The target is bacterial elongation factor Tu, from Pseudomonadota.

Target sequence: MENIIATVEISIDVPDPKVSGVRTGYSPHHKFARIDWLASGKHVYDDTDVHYPGETLKAKIKFASWEHMRDSVGVGDHFEILENDRLIGHGVVDAIL

Starting nanobody, numbered sequentially along the chain: QVQLQESGGGLVQAGGSLRLSCAASGRTSSLLPMGWFRQAPGKEREFVAAIILATGAAKYVDSVKGRFTISRDNSKNTVYLEMNSLKPEDTAVYYCGAPDNEDYSILKEDFYAYWGQGTQVTVSS

This is the structural model for those sequences.
Amino acid sequence: MENIIATVEISIDVPDPKVSGVRTGYSPHHKFARIDWLASGKHVYDDTDVHYPGETLKAKIKFASWEHMRDSVGVGDHFEILENDRLIGHGVVDAIL
Amino acid sequence: QVQLQESGGGLVQAGGSLRLSCAASGRTSSLLPMGWFRQAPGKEREFVAAIILATGAAKYVDSVKGRFTISRDNSKNTVYLEMNSLKPEDTAVYYCGAPDNEDYSILKEDFYAYWGQGTQVTVSS
């Protein structure tokens, strides 16, 4: 079961945009301001299509370490989406499930 | 395989406008971004602008933001660069490019596998 619903943006406005896009199953790291470590999580989108920079998406996200982070994540929280040290985009928590 | 044909270059006074076109042909269904680069005499080819064909999202070098607009017409397989408020430092040969693989930087010429012949833009003071 996914832990949150978020609005995410795959950004063109980053040093190295992910021009190949993303699809359901995409499992990047997430950086929340109140969490000192990068949280791995799996994205589920509303379709099975590839989504490209410039798109804003509704995503359900399941975090590998949710039990260690749940008290530090709230509705309206912003986060960065990363692959290692490569910034891919950002998101905002819409709901905790 | 993709072939690119550029047009629209010319001589213009400072403050003027030009519209460059880049028509793509061949195996265009795999194109994700397309970009414009420019090369002034004695300088390396530098990034100007790029567009994600699927979404229309665009990225610009800072020196052209607010003056240049990249756009596309997917029905014609064509990308445009509308250049307004032109300055003498915009003088260069402009090249359009397209990649042949997916997972690299749109800002770097090494990412681009296909290039047009170039079109000269000259901005007089």
């Amino acid at each position: 079961m996914e832990n949150i619903i978020a609005t995410v943006e795959i950004s063109i406005d980053v040093p190295d945009p992910k021009v190949s896009g993303v699809r359901t199953g995409y499992s990047p790291h997430h950086k929340f301001a109140r969490i000192d470590w990068l949280a791995s999580g799996k994205h589920v989108y509303d379709d099975t299509d590839v989504h490209y920079p410039g798109e804003t998406l509704k995503a359900k996200i399941k975090f590998a370490s949710w039990e260690h982070m749940r008290d530090s994540v709230g509705v309206g929280d912003h986060f960065e989406i990363l692959e290692n040290d490569r910034l891919i985009g950002h998101g905002v928590v819409d709901a905790i499930l | 395989q993709v072939q690119l044909q550029e047009s629209g270059g010319g001589l213009v006074q400072a403050g003027g406008s030009l519209r460059l076109s880049c028509a793509a042909s061949g195996r265009t269904s795999s194109l994700l971004p397309m970009g414009w680069f420019r090369q002034a005499p004695g300088k390396e080819r530098e990034f100007v602008a790029a567009i994600i064909l699927a979404t229309g999202a665009a990225k610009y070098v800072d020196s052209v933001k607010g003056r240049f607009t990249i756009s596309r017409d997917n029905s014609k397989n064509t990308v445009y660069l509308e250049m307004n408020s032109l300055k003498p430092e915009d003088t260069a040969v402009y090249y359009c490019g397209a990649p042949d693989n997916e997972d690299y930087s749109i800002l770097k010429e090494d990412f681009y596998a296909y290039w047009g012949q170039g079109t000269q833009v000259t901005v007089s003071s």

All the structures and binding effects described here are computed predictions, not measurements.

## Y104G

The binder's Y104, in CDR3, only grazes target D16 and V19, so what happens when Y104G removes its side chain?

The swap is predicted to be advantageous, and this mutant becomes the incumbent, the design to beat. G104 still brushes D16, while in CDR1 binder L31 replaces L32 against target Y52. The ring seems to have contributed little, and glycine may let the loop settle more comfortably.

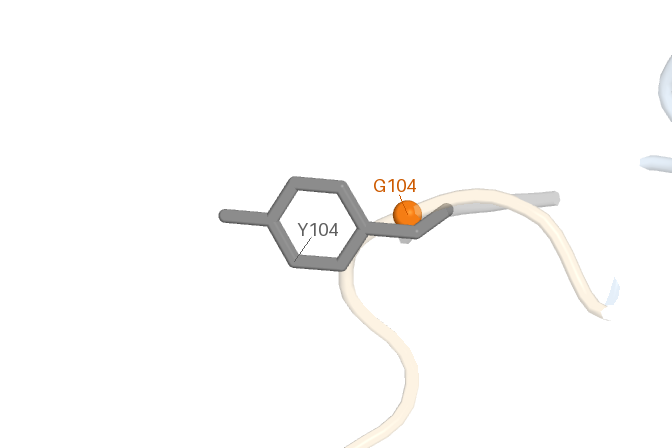
Y104G, with the old side chain gray and the new residue orange; target residues, blue in other close-ups, are too distant to appear. Dashes in these pictures mark polar contacts in a single prediction; only those that persist from model to model count as bonds in the text.

## K59H and S105Y

In CDR2, binder K59 lies against target I12 and P17 and hydrogen-bonds to the V14 backbone, while S105 in CDR3 hydrogen-bonds to target D16. How do K59H and S105Y fare together?

Predicted affinity falls sharply. H59 keeps touching I12 but bonds to its backbone instead of V14's, and Y105 meets D16 without a hydrogen bond. Binder I106 gains target P17, and binder I52 loses target V19. The disturbed hydrogen bonds may be responsible, though neither swap is isolated.

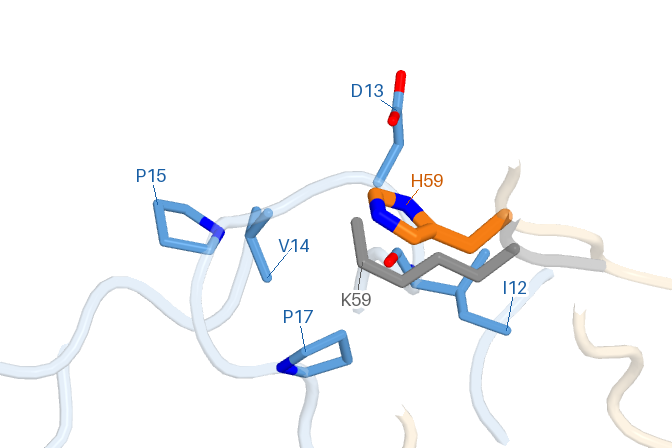
K59H beside target I12, V14 and P17.

## A57F

Binder A57 in CDR2 rests against target I12. What does A57F, a much larger hydrophobic residue, do here?

It is predicted to be severely damaging. The mutant cannot be placed on the target with confidence, so its contacts are unknown. A space that suits a methyl group probably cannot hold a ring.

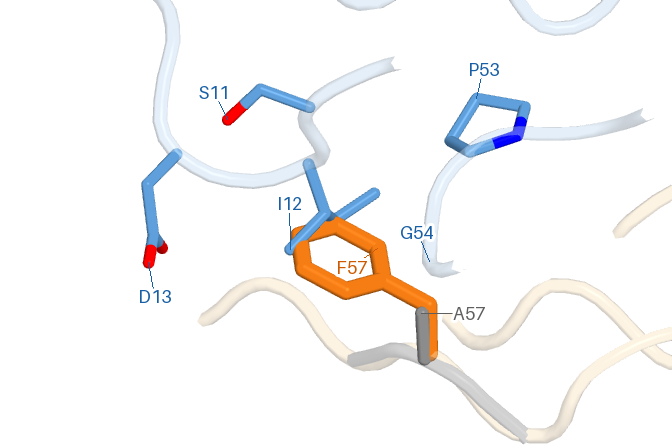
A57F laid onto the earlier pose, near target I12, P53 and G54.

## N101S

N101 in the binder's CDR3 has no lasting contact with the target. Does shortening it with N101S matter?

The swap is predicted to be tolerated, with no real change, and the incumbent stays. Serine finds no steady partner either, which probably explains why these polar residues are interchangeable.

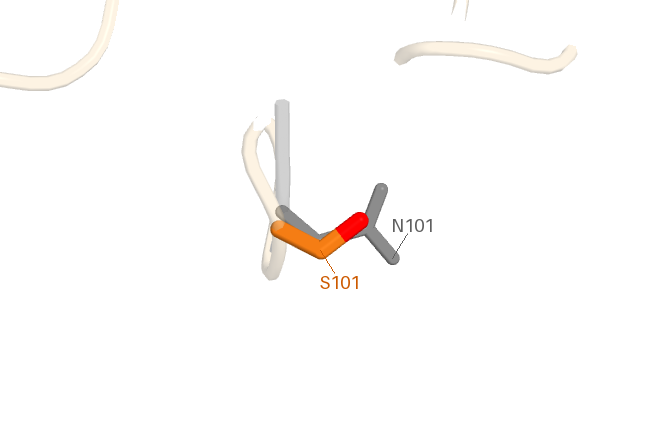
N101S, with no target residue near enough to show.

## I52L and A57S

In CDR2, binder I52 sits against target I12 and V19, and A57 also meets I12. What follows from I52L with A57S?

The result is a large predicted loss. L52 keeps its partners and adds target P53, and S57 retains I12 while hydrogen-bonding to the P53 backbone. However, binder A54 loses target Y52, and binder T55 loses Y52 and E55. The new contacts seem to come at the cost of the surrounding loop's fit.

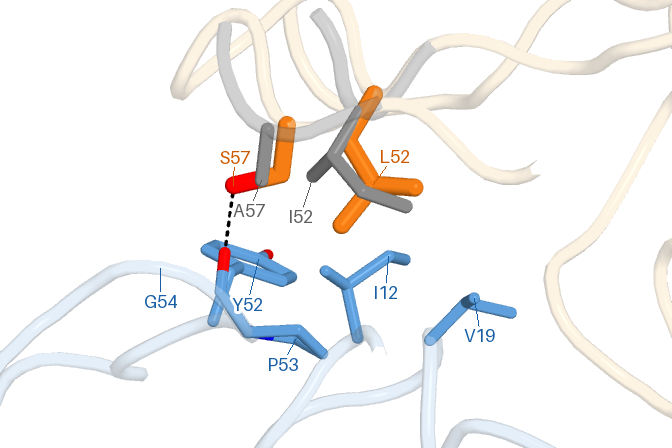
I52L and A57S among target I12, V19, Y52 and P53.

## I52L and A58N

Binder I52 contacts target I12 and V19, whereas A58, also in CDR2, only skims I12. What if I52L is paired with A58N?

This pair is expected to reduce affinity greatly. L52 again adds P53 and N58 remains marginal, but binder T55 loses target Y52 and binder K59 loses I12. Leucine is common to both mutants, so its different branching may displace CDR2, although it is never tested alone.

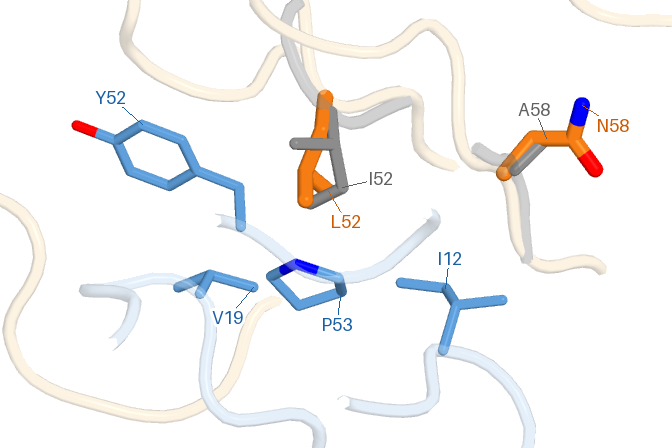
I52L and A58N with target I12, V19, Y52 and P53.

## I52V

What about I52V, which trims one carbon from the binder side chain lying against target I12 and V19?

Predicted affinity is about level, and I52 stays. V52 only lightly touches target I12, V19, Y52 and P53, while binder P33 now reaches V19. Valine branches close to the backbone as isoleucine does, which may preserve the loop's shape, and P33 may offset the looser fit.

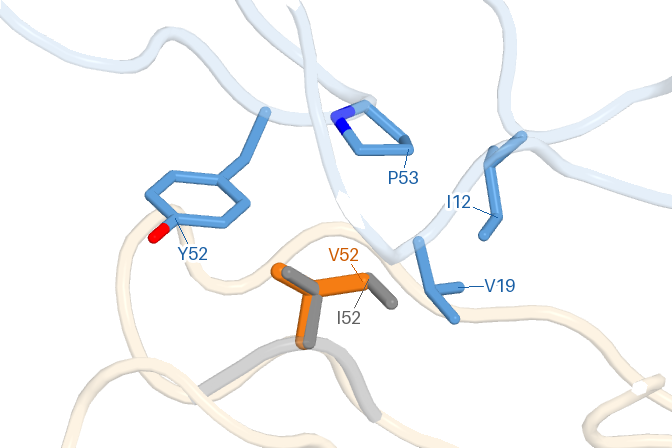
I52V facing target I12, V19, Y52 and P53.

## G104F

Binder G104 makes only glancing contact with target D16. What comes of giving it an aromatic ring through G104F?

The swap is predicted to destabilize the complex. F104 settles against target V19, but binder F111 loses its own hold there. The new ring appears to compete for a hydrophobic surface that is already well covered.

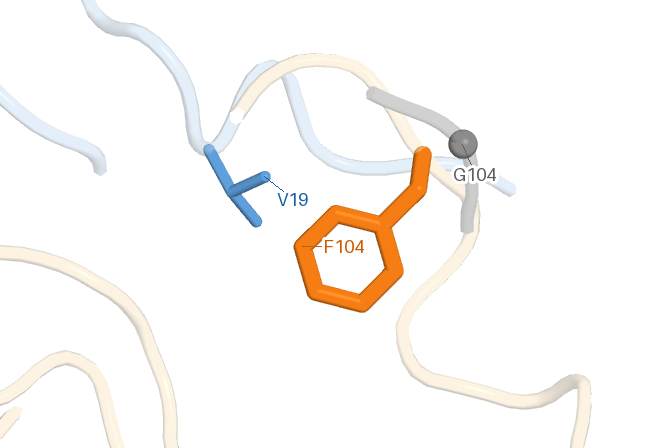
G104F next to target V19.

## G104D and L107R

In CDR3, binder G104 and L107 just brush target D16 and P15, respectively. How does adding charges with G104D and L107R play out?

A steep predicted loss follows. This is despite D104 hydrogen-bonding to the target's V19 backbone and forming a salt bridge as it lies against R86; R107 still hardly reaches P15. The contacts do not explain the result. Losing glycine's flexibility, or stripping water from a charge, may cost more than the bonds return.

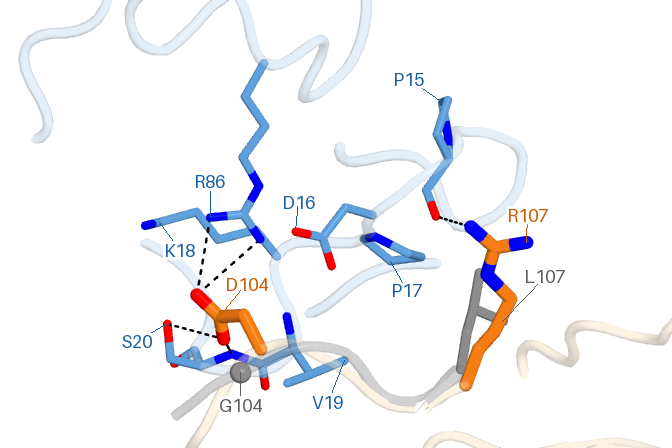
G104D and L107R with target P15, D16, V19 and R86.

## L31F

L31 in the binder's CDR1 leans on target Y52. What is the effect of making it aromatic with L31F?

Affinity is expected to stay much the same, and the swap is not kept. F31 makes no steady target contact, which suggests that this position's contact with Y52 is worth little.

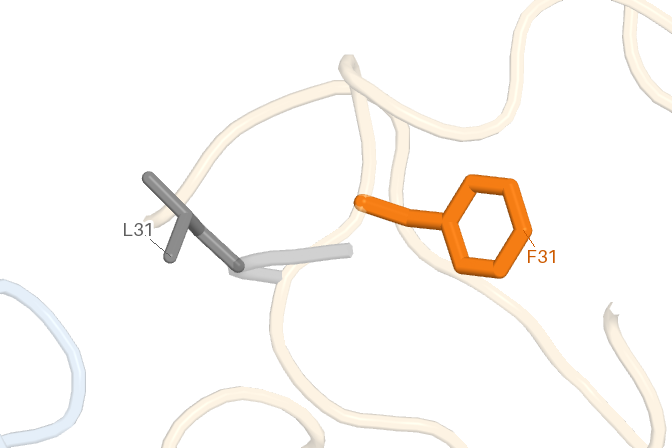
L31F, with the old binder laid onto the new pose and no target residue close enough to draw.

## S105K and L107I

Binder S105 hydrogen-bonds to target D16, and L107 grazes target P15. Where do S105K and L107I lead?

Together they are predicted to be tolerated, without displacing the incumbent. K105 lies against D16 with no hydrogen bond or salt bridge, and I107 has no stable partner. The serine's bond thus looks replaceable, perhaps because a positive charge near an acid compensates.

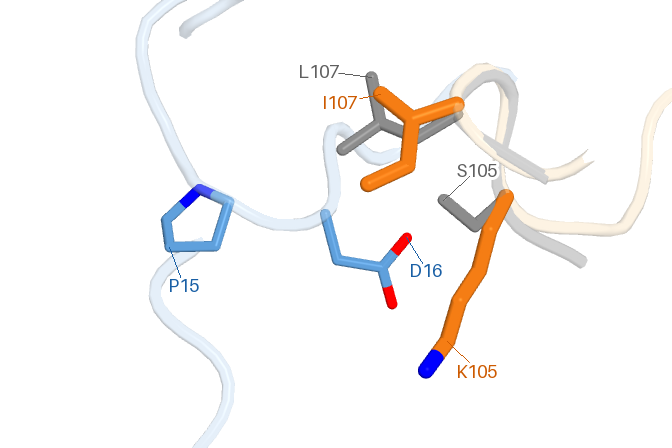
S105K and L107I near target P15 and D16.

## A54I and E102D

Binder A54 in CDR2 touches target Y52, and E102 in CDR3 touches target S20. What happens when A54I enlarges one and E102D shortens the other?

Predicted affinity rises, and both swaps join G104 in the new incumbent. The partners are unchanged: I54 meets Y52 and D102 meets S20. Isoleucine may cover more of the tyrosine ring, and aspartate may fit more neatly beside the serine, but neither can be credited alone.

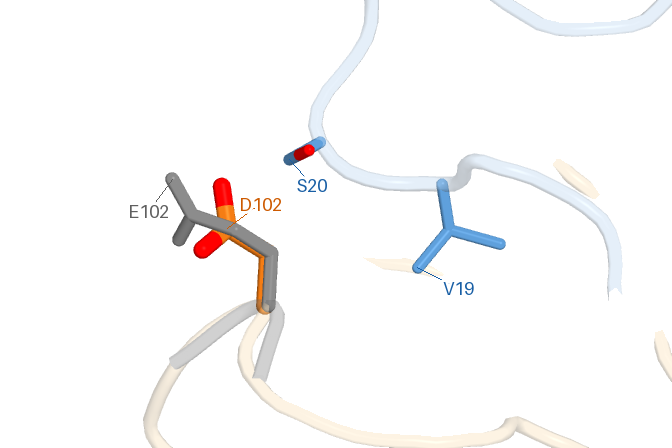
E102D beside target V19 and S20.

## L107M

Binder L107 sits at the edge of contact with target P15. Does the more flexible side chain of L107M make a difference?

The swap is predicted to be neutral, so leucine remains. Methionine also only skims P15, and the position is probably too peripheral to distinguish similar hydrophobic residues.

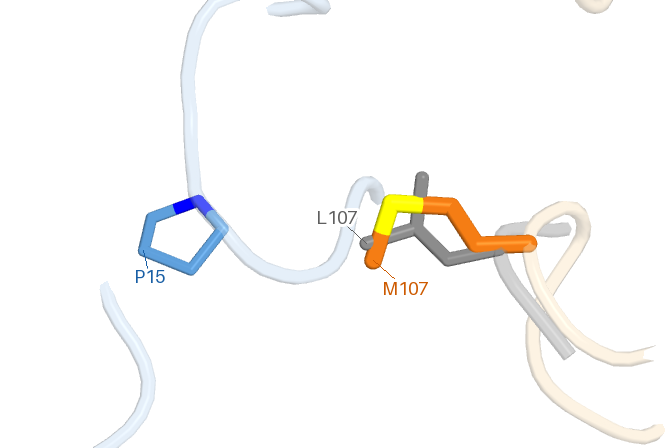
L107M near target P15.

## I54K and A58V

Binder I54 rests on target Y52, while A58 scarcely reaches target I12. What do I54K and A58V bring?

They are expected to reduce affinity. K54 still meets Y52 and V58 stays marginal, so the contacts offer no clear explanation. A charged, flexible lysine may cover the ring less well than isoleucine, though valine could also contribute to the loss.

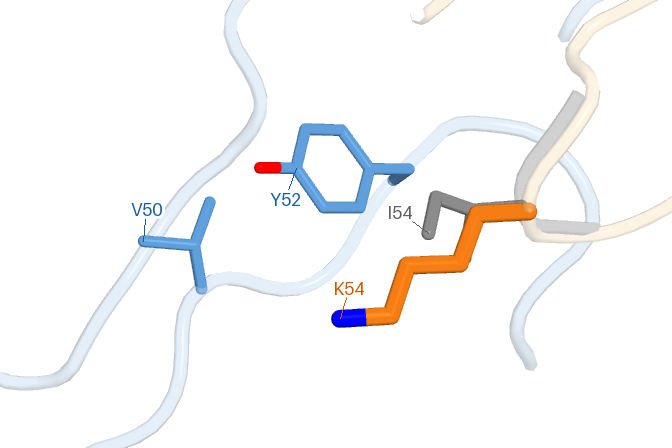
I54K with target V50 and Y52.

## D102E and G104Y

Binder D102 contacts target S20, and G104 now grazes target V19. What if D102E and G104Y restore the starting CDR3 while I54 stays?

The mutant is predicted to destabilize the complex strongly. E102 only brushes V19 and S20, as does Y104, which also skims target R86. Binder F111 loses V19, just as with G104F, suggesting that a ring at 104 can unsettle this patch. The longer acid may share the blame.

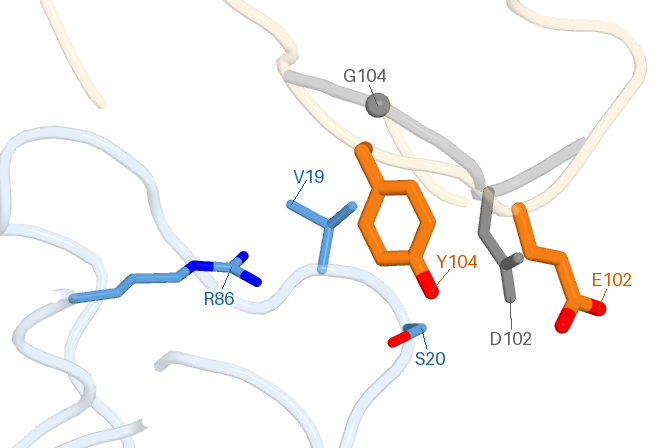
G104Y and D102E near target V19, S20 and R86.

## I52W

Binder I52 nestles against target I12 and V19. How does this hydrophobic site respond to I52W?

The predicted loss is large. No reliable bound arrangement emerges, so there are no new contacts to read. With valine tolerated and both leucine mutants faring badly, the site probably needs a compact, suitably branched residue.

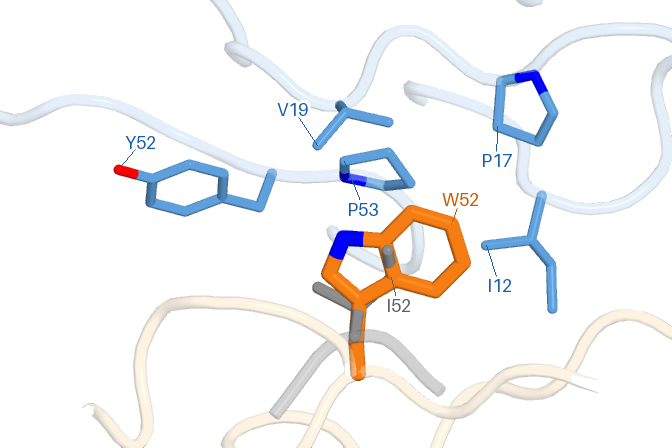
I52W with target I12, P17, V19, Y52 and P53.

## G104S and I106M

In CDR3, binder G104 lightly touches target V19, and I106 sits against it. What results from G104S with I106M?

The pair is predicted to be damaging. M106 keeps V19 and adds target P17, but S104 has no steady contact and binder D102 loses target S20. Every mutant replacing G104 does worse, so even a small side chain may alter the loop, although methionine's part cannot be separated.

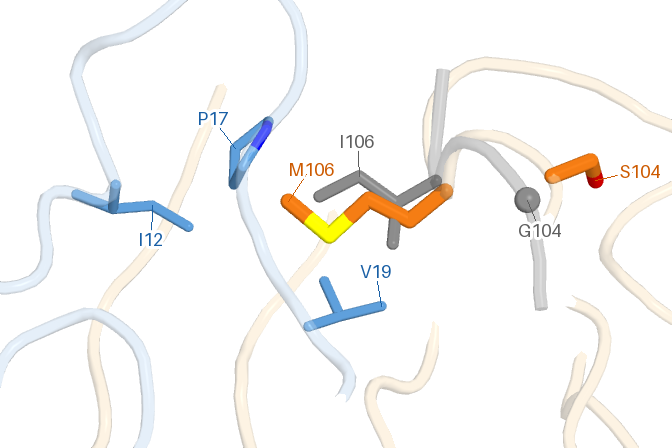
I106M and G104S with target I12, P17 and V19.

## D102Y

Binder D102 lies against target S20. What does D102Y, trading a short acid for a broad ring, do?

Predicted affinity falls, even though Y102 keeps S20 and also reaches target V19 and Y52. A compact or acidic residue may suit this loop better, and wider contact need not mean a better fit.

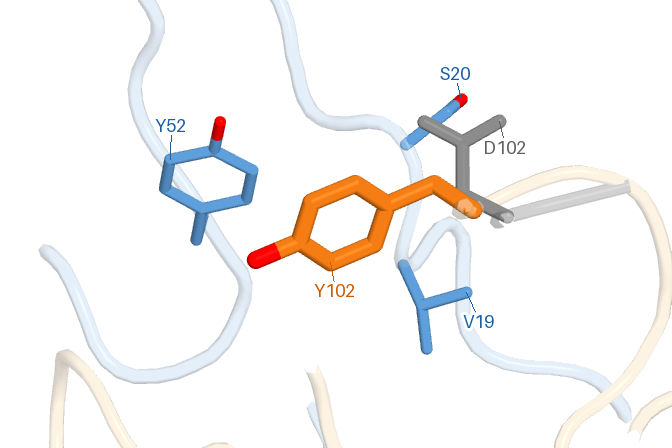
D102Y against target V19, S20 and Y52.

## The resulting design

The best design carries A54I, E102D and Y104G, a large predicted gain over the start, and its interface is modelled with confidence.

Final sequence: QVQLQESGGGLVQAGGSLRLSCAASGRTSSLLPMGWFRQAPGKEREFVAAIILITGAAKYVDSVKGRFTISRDNSKNTVYLEMNSLKPEDTAVYYCGAPDNDDGSILKEDFYAYWGQGTQVTVSS

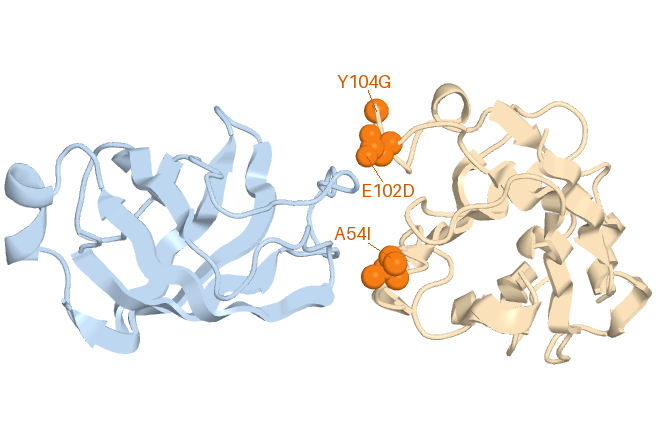
The whole final complex, with the target pale blue, the binder pale orange and side chains that differ from the start as orange spheres.

What does this target want from a binder? The predictions favor closely fitted hydrophobic cover for target I12, V19 and Y52. Binder I52 spans I12 and V19, the small A57 meets I12, I106 and F111 share V19, and I54 rests on Y52. Position 52 suits isoleucine or valine. Around this core, binder T55 and K59 hydrogen-bond to the target backbone at P53 and V14, respectively.

In CDR3, the favored combination is glycine at 104 with a short aspartate at 102 beside target S20. Binder S105 bonds to target D16, although lysine is tolerated there alongside L107I, and positions 31, 101 and 107 accept similar residues.

The predictions disfavor aromatic rings at binder positions 52, 57, 102 and 104. Less certainly, since these come only in pairs, they disfavor leucine at 52, lysine at 54 and histidine at 59. They also argue against gaining a new contact at the expense of the existing fit of CDR2 or F111.